The target is large ribosomal subunit protein eL31 from Aeropyrum pernix: MPSEGTWVYVVNLRRVYWGRRTRRAIRAVRMVREFVRRHTKADEVVIDNELNNYIWSRSREKPPARVKIIVSIREEEPEEGGERIRKAVVRLAGRKLRPGRYKG

The starting antibody Fv, numbered sequentially along each chain: VH: QVQLQQSGPRLVRPSQTLSLTCAISGDSVSSDSAAWSWIRQSPSRGLEWLGRTYYRSDWYNDYAVSVKSRITVNPDTSRNQFTLQLNSVTPEDTALYYCARHDYDSFGYYFDYWGQGTLVTVSS VL: QSALTQPASVSGSPGQSITISCTGTSDDVGGWDYVTWYQQHPDKAPKVLLYEVSNRPSGVSSRFSGSKSGNTASLTISGLQAEDQADYHCSSYTYDSTWVFGGGTKLTVL

Folding the sequences together gives this model.
Amino acid sequence: MPSEGTWVYVVNLRRVYWGRRTRRAIRAVRMVREFVRRHTKADEVVIDNELNNYIWSRSREKPPARVKIIVSIREEEPEEGGERIRKAVVRLAGRKLRPGRYKG
Amino acid sequence: QVQLQQSGPRLVRPSQTLSLTCAISGDSVSSDSAAWSWIRQSPSRGLEWLGRTYYRSDWYNDYAVSVKSRITVNPDTSRNQFTLQLNSVTPEDTALYYCARHDYDSFGYYFDYWGQGTLVTVSS
Amino acid sequence: QSALTQPASVSGSPGQSITISCTGTSDDVGGWDYVTWYQQHPDKAPKVLLYEVSNRPSGVSSRFSGSKSGNTASLTISGLQAEDQADYHCSSYTYDSTWVFGGGTKLTVL
Repeated sequence: MPSEGTWVYVVNLRRVYWGRRTRRAIRAVRMVREFVRRHTKADEVVIDNELNNYIWSRSREKPPARVKIIVSIREEEPEEGGERIRKAVVRLAGRKLRPGRYKG
Repeated sequence: QVQLQQSGPRLVRPSQTLSLTCAISGDSVSSDSAAWSWIRQSPSRGLEWLGRTYYRSDWYNDYAVSVKSRITVNPDTSRNQFTLQLNSVTPEDTALYYCARHDYDSFGYYFDYWGQGTLVTVSS
Repeated sequence: QSALTQPASVSGSPGQSITISCTGTSDDVGGWDYVTWYQQHPDKAPKVLLYEVSNRPSGVSSRFSGSKSGNTASLTISGLQAEDQADYHCSSYTYDSTWVFGGGTKLTVL
């Protein structure tokens, strides 16, 4: 995905239950971040606090098994100059949104 | 088709609790596609988002820092409504109070339906 | 004071174009593309005019357009009409998963 745009994904988080119980929510957030990097080639991934709170909702040991996300991709020039970076901003999606590309 | 109907007292004494109710038609307070907010408007501060409640397998709340210590927003699934409680009010809490919805199934993160507004005066 | 800065008032004559600015920070207007403009007539609830910086909901005239550069969003109203006389509010989602609003701009059509 080299262009800017907006995408909806469903991220399967079930594998976090295979590791240490006390780190499941941390790993779930990390898994979302890495999923977004792989699928969008983003240099920087910003996770909305609402999405983070949803993943932590019951405890750090019981993250949701699946999460639907909206990812907005844009290229930015850093304040200090340098190369343009590809930034992904990620928030919680509604249940009715179908996975796929919506803008860009 | 979504409509929000507000109710509650218009006059509250300082130090008391302000309580308002927002009844929902055309949607469910427990919809996992929406969230339910309280927003107020005053001449000195303009529009001010206070907090929300929403359901995604469980109930969640988010509150504005300015009121976080005094506010509670509760759903009532049996009556399909949600409420605002704001404790320890002062005259600075005098404002026009709105309830509002936002939709998780759209890409705009904005309030698409608003209640009619309830002017609450805090004075002795 | 409001978290987002808008001019207190703007005026224009019928047929002219005007622009209302909304300045925030890198944690809100600059950090998200969830900038919304609301139009509010006297004694009415705010109504969405533009969302996601520049998108018009169904039923909103193409005379309303929006843009953003850095931490500043702009609403432009072209071909001013008498019914455009209203208060205009900007809002932005924040990295704290909250909303902030501008102080509002009163538009007077001369």

All structures here are predicted, and every verdict on binding is computed from them, not measured.

Q: What does heavy-chain Ser106Glu + light-chain Asp27Ser do to the starting design?

A: The pair is predicted to be tolerated, with no gain, so the start remains the running best. Heavy-chain residue 106 hydrogen-bonds to target Arg91 through its backbone, which glutamate can do as well as serine. Light-chain residue 27 makes no stable contact in either form.

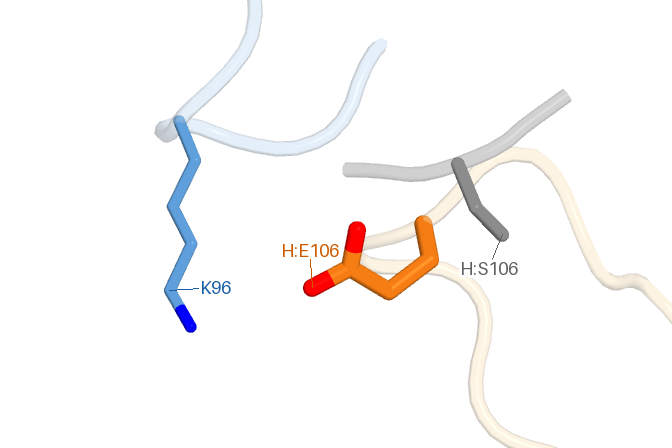
Heavy-chain Ser106Glu near target Lys96, with the old side chain gray, the new one orange and the target blue. These views use one predicted model apiece and draw its polar contacts as dashes; the text follows the consensus of the predictions, so the two can differ.

Q: How does heavy-chain Asp105Asn + Ser106Pro + light-chain Asp27Ser fare?

A: This step is also predicted to be tolerated, and is not kept. In CDR-H3, Asn105 gives up aspartate's hydrogen bonds to the backbone of target Arg95 and Lys96, while Pro106 settles against target Ile70, Leu97 and Tyr102. The new nonpolar packing may offset the lost bonds.

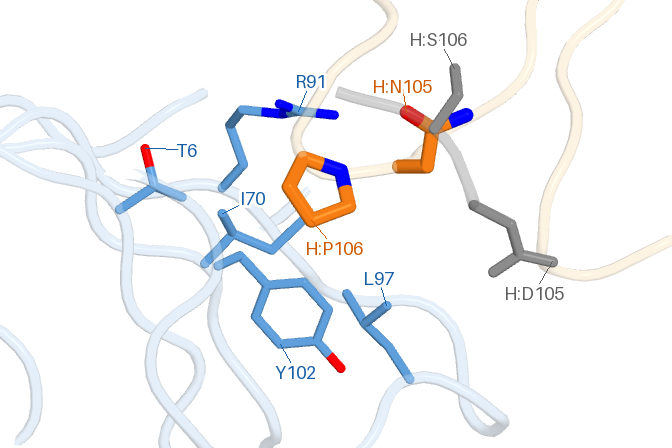
Heavy-chain Asp105Asn + Ser106Pro by target Ile70, Arg91, Leu97 and Tyr102, with the old binder overlaid on the new pose.

Q: What about heavy-chain Arg52His + Asp105Asn + Ser106Glu + light-chain Asp96Leu?

A: The set is predicted to be severely damaging and is dropped. The complex cannot be modelled reliably, so the new contacts are unknown. Heavy-chain Arg52 had a salt bridge to target Glu50, which a shorter, mostly neutral histidine would struggle to replace, but Asp96Leu or the combination could also be responsible.

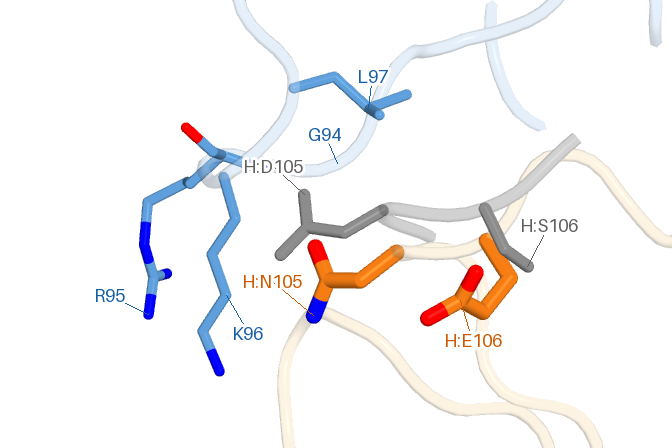
Heavy-chain Asp105Asn + Ser106Glu beside target Gly94, Arg95, Lys96 and Leu97.

Q: What follows from heavy-chain Tyr109Trp + light-chain Asp27Ser + Trp32Tyr + Glu52Tyr + Asp96Ser?

A: This combination is predicted to be advantageous and becomes the running best. In CDR-L2, Tyr52 trades a salt bridge with target Lys103 for packing against it and a hydrogen bond to target Thr6. Heavy-chain Trp109 stays against target Arg91 but loses the bond to Glu50. The smaller light-chain Tyr32 keeps target Val89 and releases Asp48, and neither new serine holds a contact. No single change can be credited.

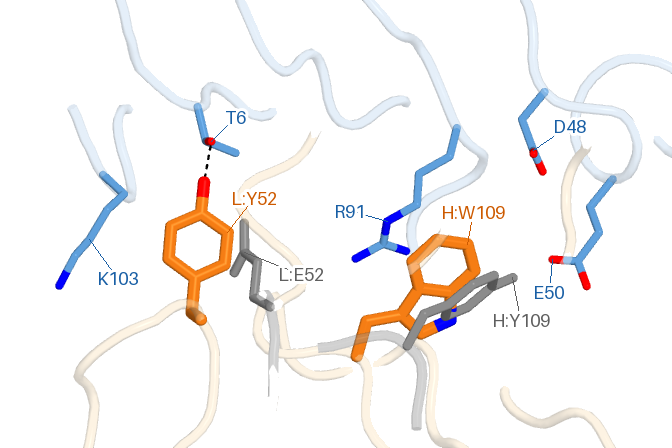
Light-chain Glu52Tyr and heavy-chain Tyr109Trp with target Thr6, Glu50, Arg91 and Lys103.

Q: How does heavy-chain Asp105Leu + Trp109Asp + light-chain Tyr32Leu compare?

A: It is predicted to be damaging and is discarded. Heavy-chain Leu105 reaches target Ile70, Leu97 and Tyr102, Asp109 pairs with target Arg91, and light-chain Leu32 moves to target Val46. However, the binder shifts, losing Asp105's hydrogen bonds and the salt bridges from heavy-chain Asp32 and Arg52 to target Arg95 and Glu50. The new contacts apparently do not repay those losses.

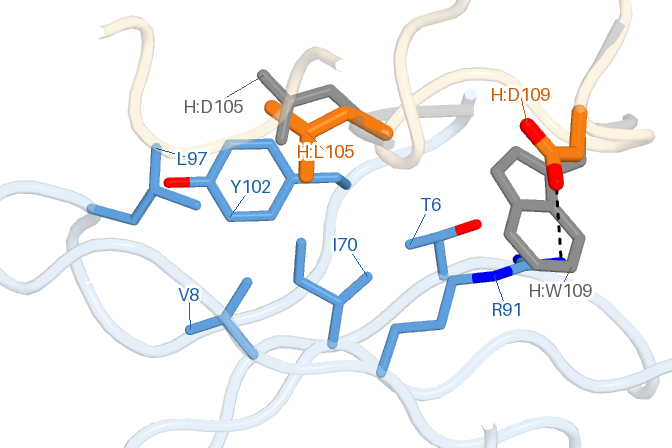
Heavy-chain Asp105Leu + Trp109Asp by target Ile70, Arg91, Leu97 and Tyr102, with the old binder overlaid on the new pose.

Q: What is the effect of heavy-chain Asp105Phe + Phe107Leu?

A: The pair is predicted to be severely damaging, so the running best stands. Phe105 still touches target Lys96, but its ring cannot replace aspartate's hydrogen bonds to that loop's backbone. Leu107 keeps target Tyr102 and gains Thr6 and Ile70, while losing Lys103 and a backbone bond to Arg91. Heavy-chain Tyr104 also loses its backbone bond to target Gly94, suggesting that CDR-H3 is less firmly anchored.

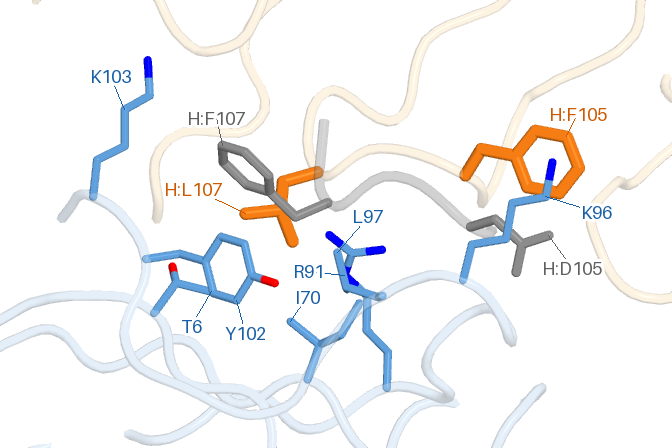
Heavy-chain Asp105Phe + Phe107Leu among target Thr6, Ile70, Lys96, Tyr102 and Lys103.

Q: And heavy-chain Trp109Tyr + light-chain Tyr34Trp?

A: These changes are predicted to be tolerated, but are not carried forward. Tyr109 regains its hydrogen bond to target Glu50. In CDR-L1, Trp34 lies against target Ser72 and Arg91 but lacks tyrosine's bond to Arg91, so gain and loss may cancel.

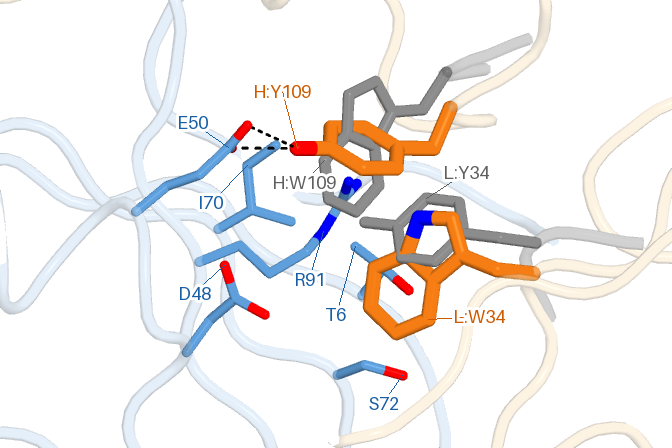
Light-chain Tyr34Trp and heavy-chain Trp109Tyr with target Glu50, Ser72 and Arg91.

Q: What comes of heavy-chain Trp109Tyr + light-chain Tyr32Trp + Thr36Leu?

A: By a slight margin, this step is predicted to be advantageous, giving a new running best. The broader Trp32 ring in CDR-L1 covers target Asp48 as well as Val89, and heavy-chain Tyr109 bonds to target Glu50. Light-chain residue 36 has no lasting target contact either way, so any contribution is probably indirect.

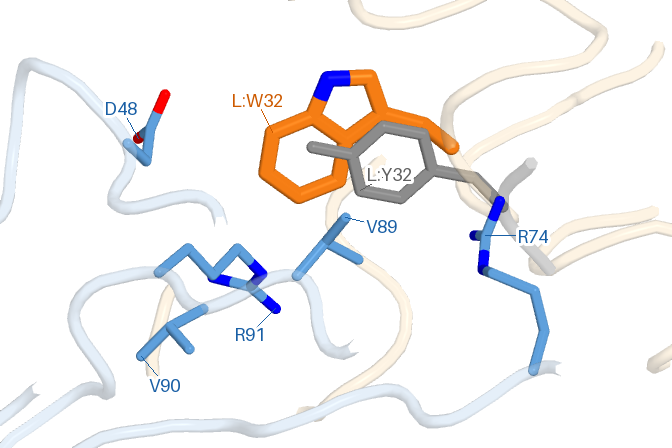
Light-chain Tyr32Trp near target Asp48, Val89 and Arg91.

Q: How does heavy-chain Asp58Lys + light-chain Tyr34Phe + Leu36Thr turn out?

A: The trio is predicted to be damaging and is set aside. Phe34 still rests on target Arg91 but has no hydroxyl to bond with it, and light-chain Tyr52 loses a bond to target Ser72. These losses may matter, though Lys58 and Thr36, neither in stable contact with the target, could share the blame.

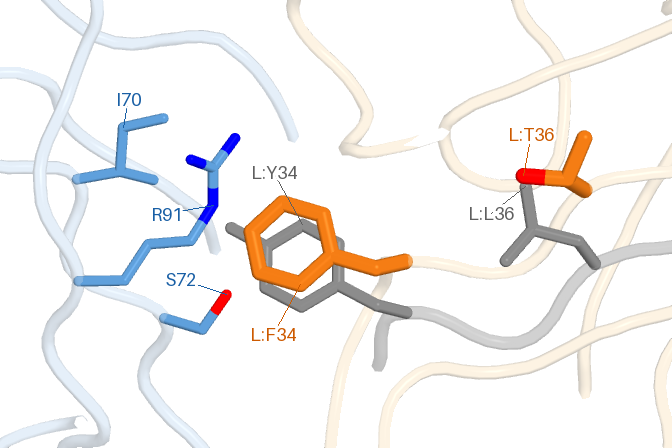
Light-chain Tyr34Phe + Leu36Thr with target Ile70, Ser72 and Arg91.

Q: What about heavy-chain Asp58Lys + light-chain Ser26Lys + Leu36Thr?

A: This too is predicted to be damaging and is not kept. In CDR-H2, Lys58 leans on target Ser57, which aspartate only grazed, while neither light-chain position engages the target. The contacts do not explain the decline.

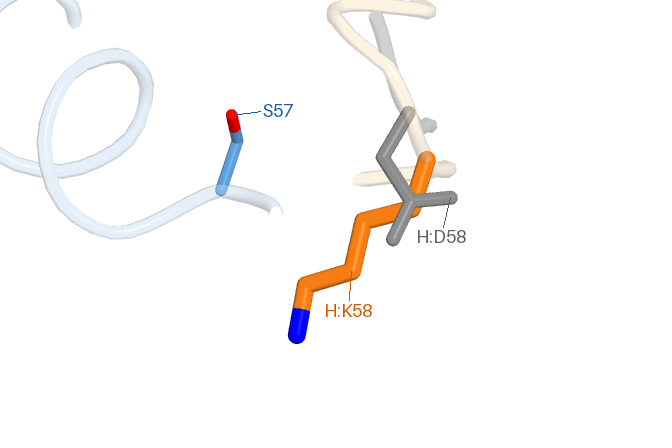
Heavy-chain Asp58Lys beside target Ser57.

Q: What happens with heavy-chain Arg56Tyr + Asp58Lys + light-chain Leu36Thr?

A: The set is predicted to be slightly damaging, leaving the running best in place. Tyr56 keeps arginine's packing against target Tyr54 and Leu92, adds Arg95 and bonds to the Ala93 backbone. Heavy-chain Lys58 bonds to the backbone of target Ser57. Packing is lost at target Glu50 and Asn49, however, and may outweigh these additions.

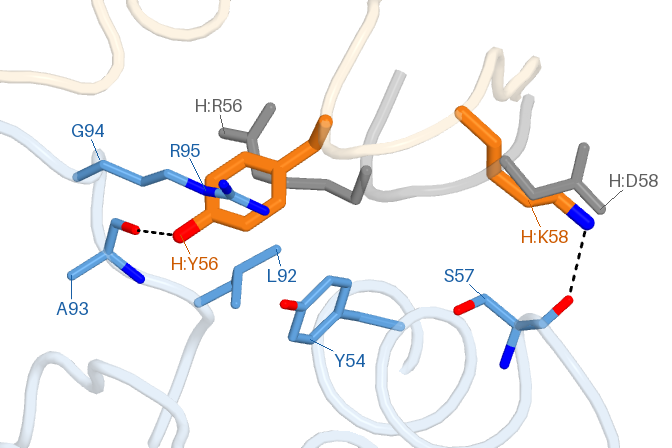
Heavy-chain Arg56Tyr + Asp58Lys with target Tyr54, Ser57, Leu92, Ala93 and Arg95.

Q: And heavy-chain Asp58Lys + His102Tyr + light-chain Leu36Thr?

A: This version is predicted to be tolerated, without displacing the running best. In CDR-H3, Tyr102 hydrogen-bonds to target Glu50, where histidine had no stable contact. Lys58 only brushes target Ser57, and light-chain Thr36 stays out of contact. The new bond might offset a cost of Asp58Lys + Leu36Thr, but that pair has not been tested alone.

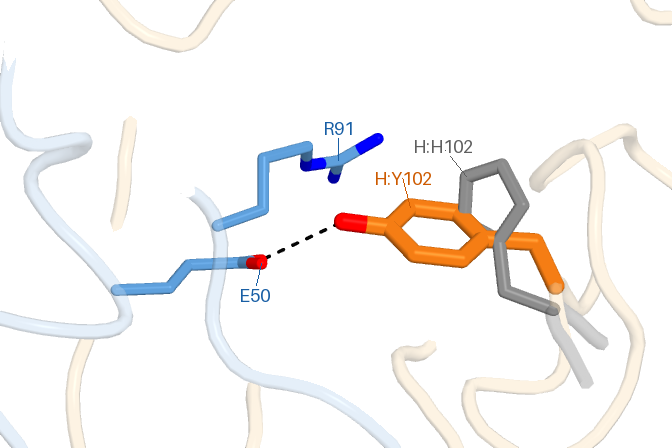
Heavy-chain His102Tyr near target Glu50 and Arg91.

Q: What does heavy-chain Ser31Glu + Tyr109Trp do?

A: The pair is predicted to be advantageous and is adopted. In CDR-H1, Glu31 forms a salt bridge with target Arg95, which the short, neutral serine did not engage, and heavy-chain Ser33 bonds to that arginine's backbone. Trp109 keeps target Arg91 but loses the bond to Glu50, whose salt bridge passes from heavy-chain Arg52 to Arg56. The added charge pair is a plausible cause, though it is not isolated.

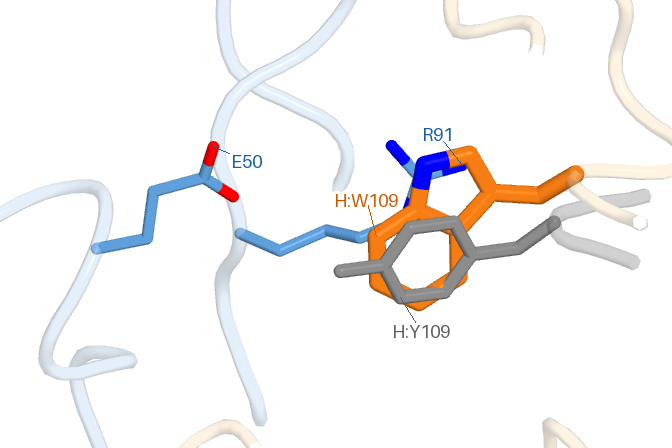
Heavy-chain Tyr109Trp with target Glu50 and Arg91.

Q: How does heavy-chain Ser57Tyr + Phe107Val fare?

A: This step is predicted to be damaging and is rejected. Tyr57 presses against target Tyr54, Ser57 and Arg58, which serine hardly reached. The small Val107 keeps target Tyr102 and gains Leu97 but loses Thr6, Ile70 and Lys103. Removing the aromatic ring may cost more than the new tyrosine supplies.

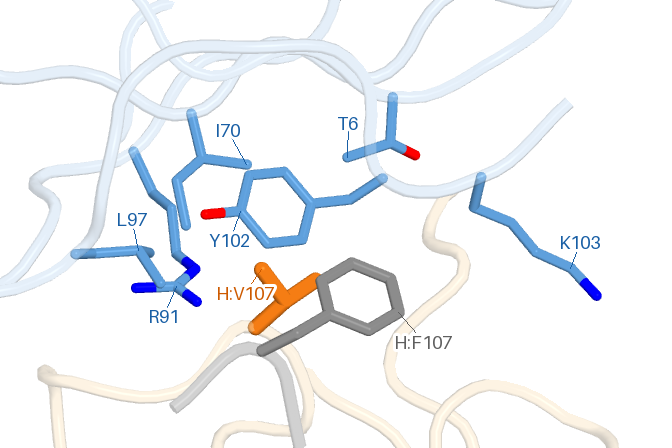
Heavy-chain Phe107Val among target Thr6, Ile70, Leu97, Tyr102 and Lys103.

The overall best design carries heavy-chain Ser31Glu + Tyr109Trp and light-chain Asp27Ser + Thr36Leu + Glu52Tyr + Asp96Ser. It is predicted to be far better than the start, with moderate confidence in the modelled interface.

Its sequence: VH: QVQLQQSGPRLVRPSQTLSLTCAISGDSVSEDSAAWSWIRQSPSRGLEWLGRTYYRSDWYNDYAVSVKSRITVNPDTSRNQFTLQLNSVTPEDTALYYCARHDYDSFGWYFDYWGQGTLVTVSS VL: QSALTQPASVSGSPGQSITISCTGTSSDVGGWDYVLWYQQHPDKAPKVLLYYVSNRPSGVSSRFSGSKSGNTASLTISGLQAEDQADYHCSSYTYSSTWVFGGGTKLTVL

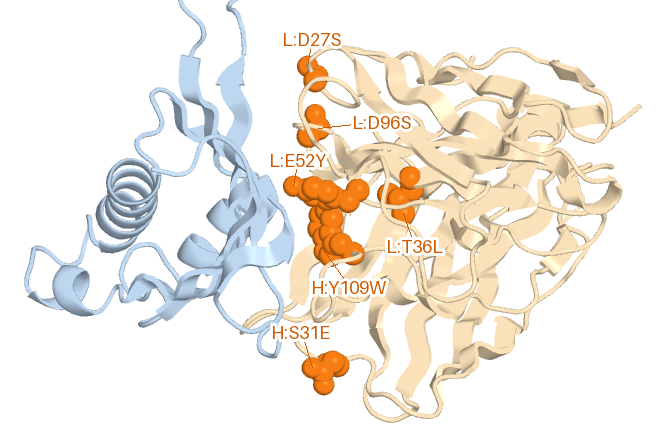
The final complex, with the target pale blue, the binder pale orange and side chains that differ from the start as orange spheres.

The predictions favor acidic side chains facing the target's Gly94 to Lys96 loop: heavy-chain Glu31 and Asp32 pair with target Arg95, and heavy-chain Asp105 holds the loop's backbone. They favor aromatics around target Arg91, at heavy-chain 109 and light-chain 32 and 34, and heavy-chain Phe107 and light-chain Tyr52 near target Thr6 and Lys103. The target's acids take hydrogen-bond donors: heavy-chain Arg56 and Tyr104 for Glu50, and light-chain Tyr93 and Ser97 for Asp48.

With the caution that every change came with others, the predictions argue against hydrophobic residues at heavy-chain 105, smaller aliphatic ones at 107, histidine at heavy-chain 52 and phenylalanine at light-chain 34. They favor adding contacts while keeping CDR-H3 anchored.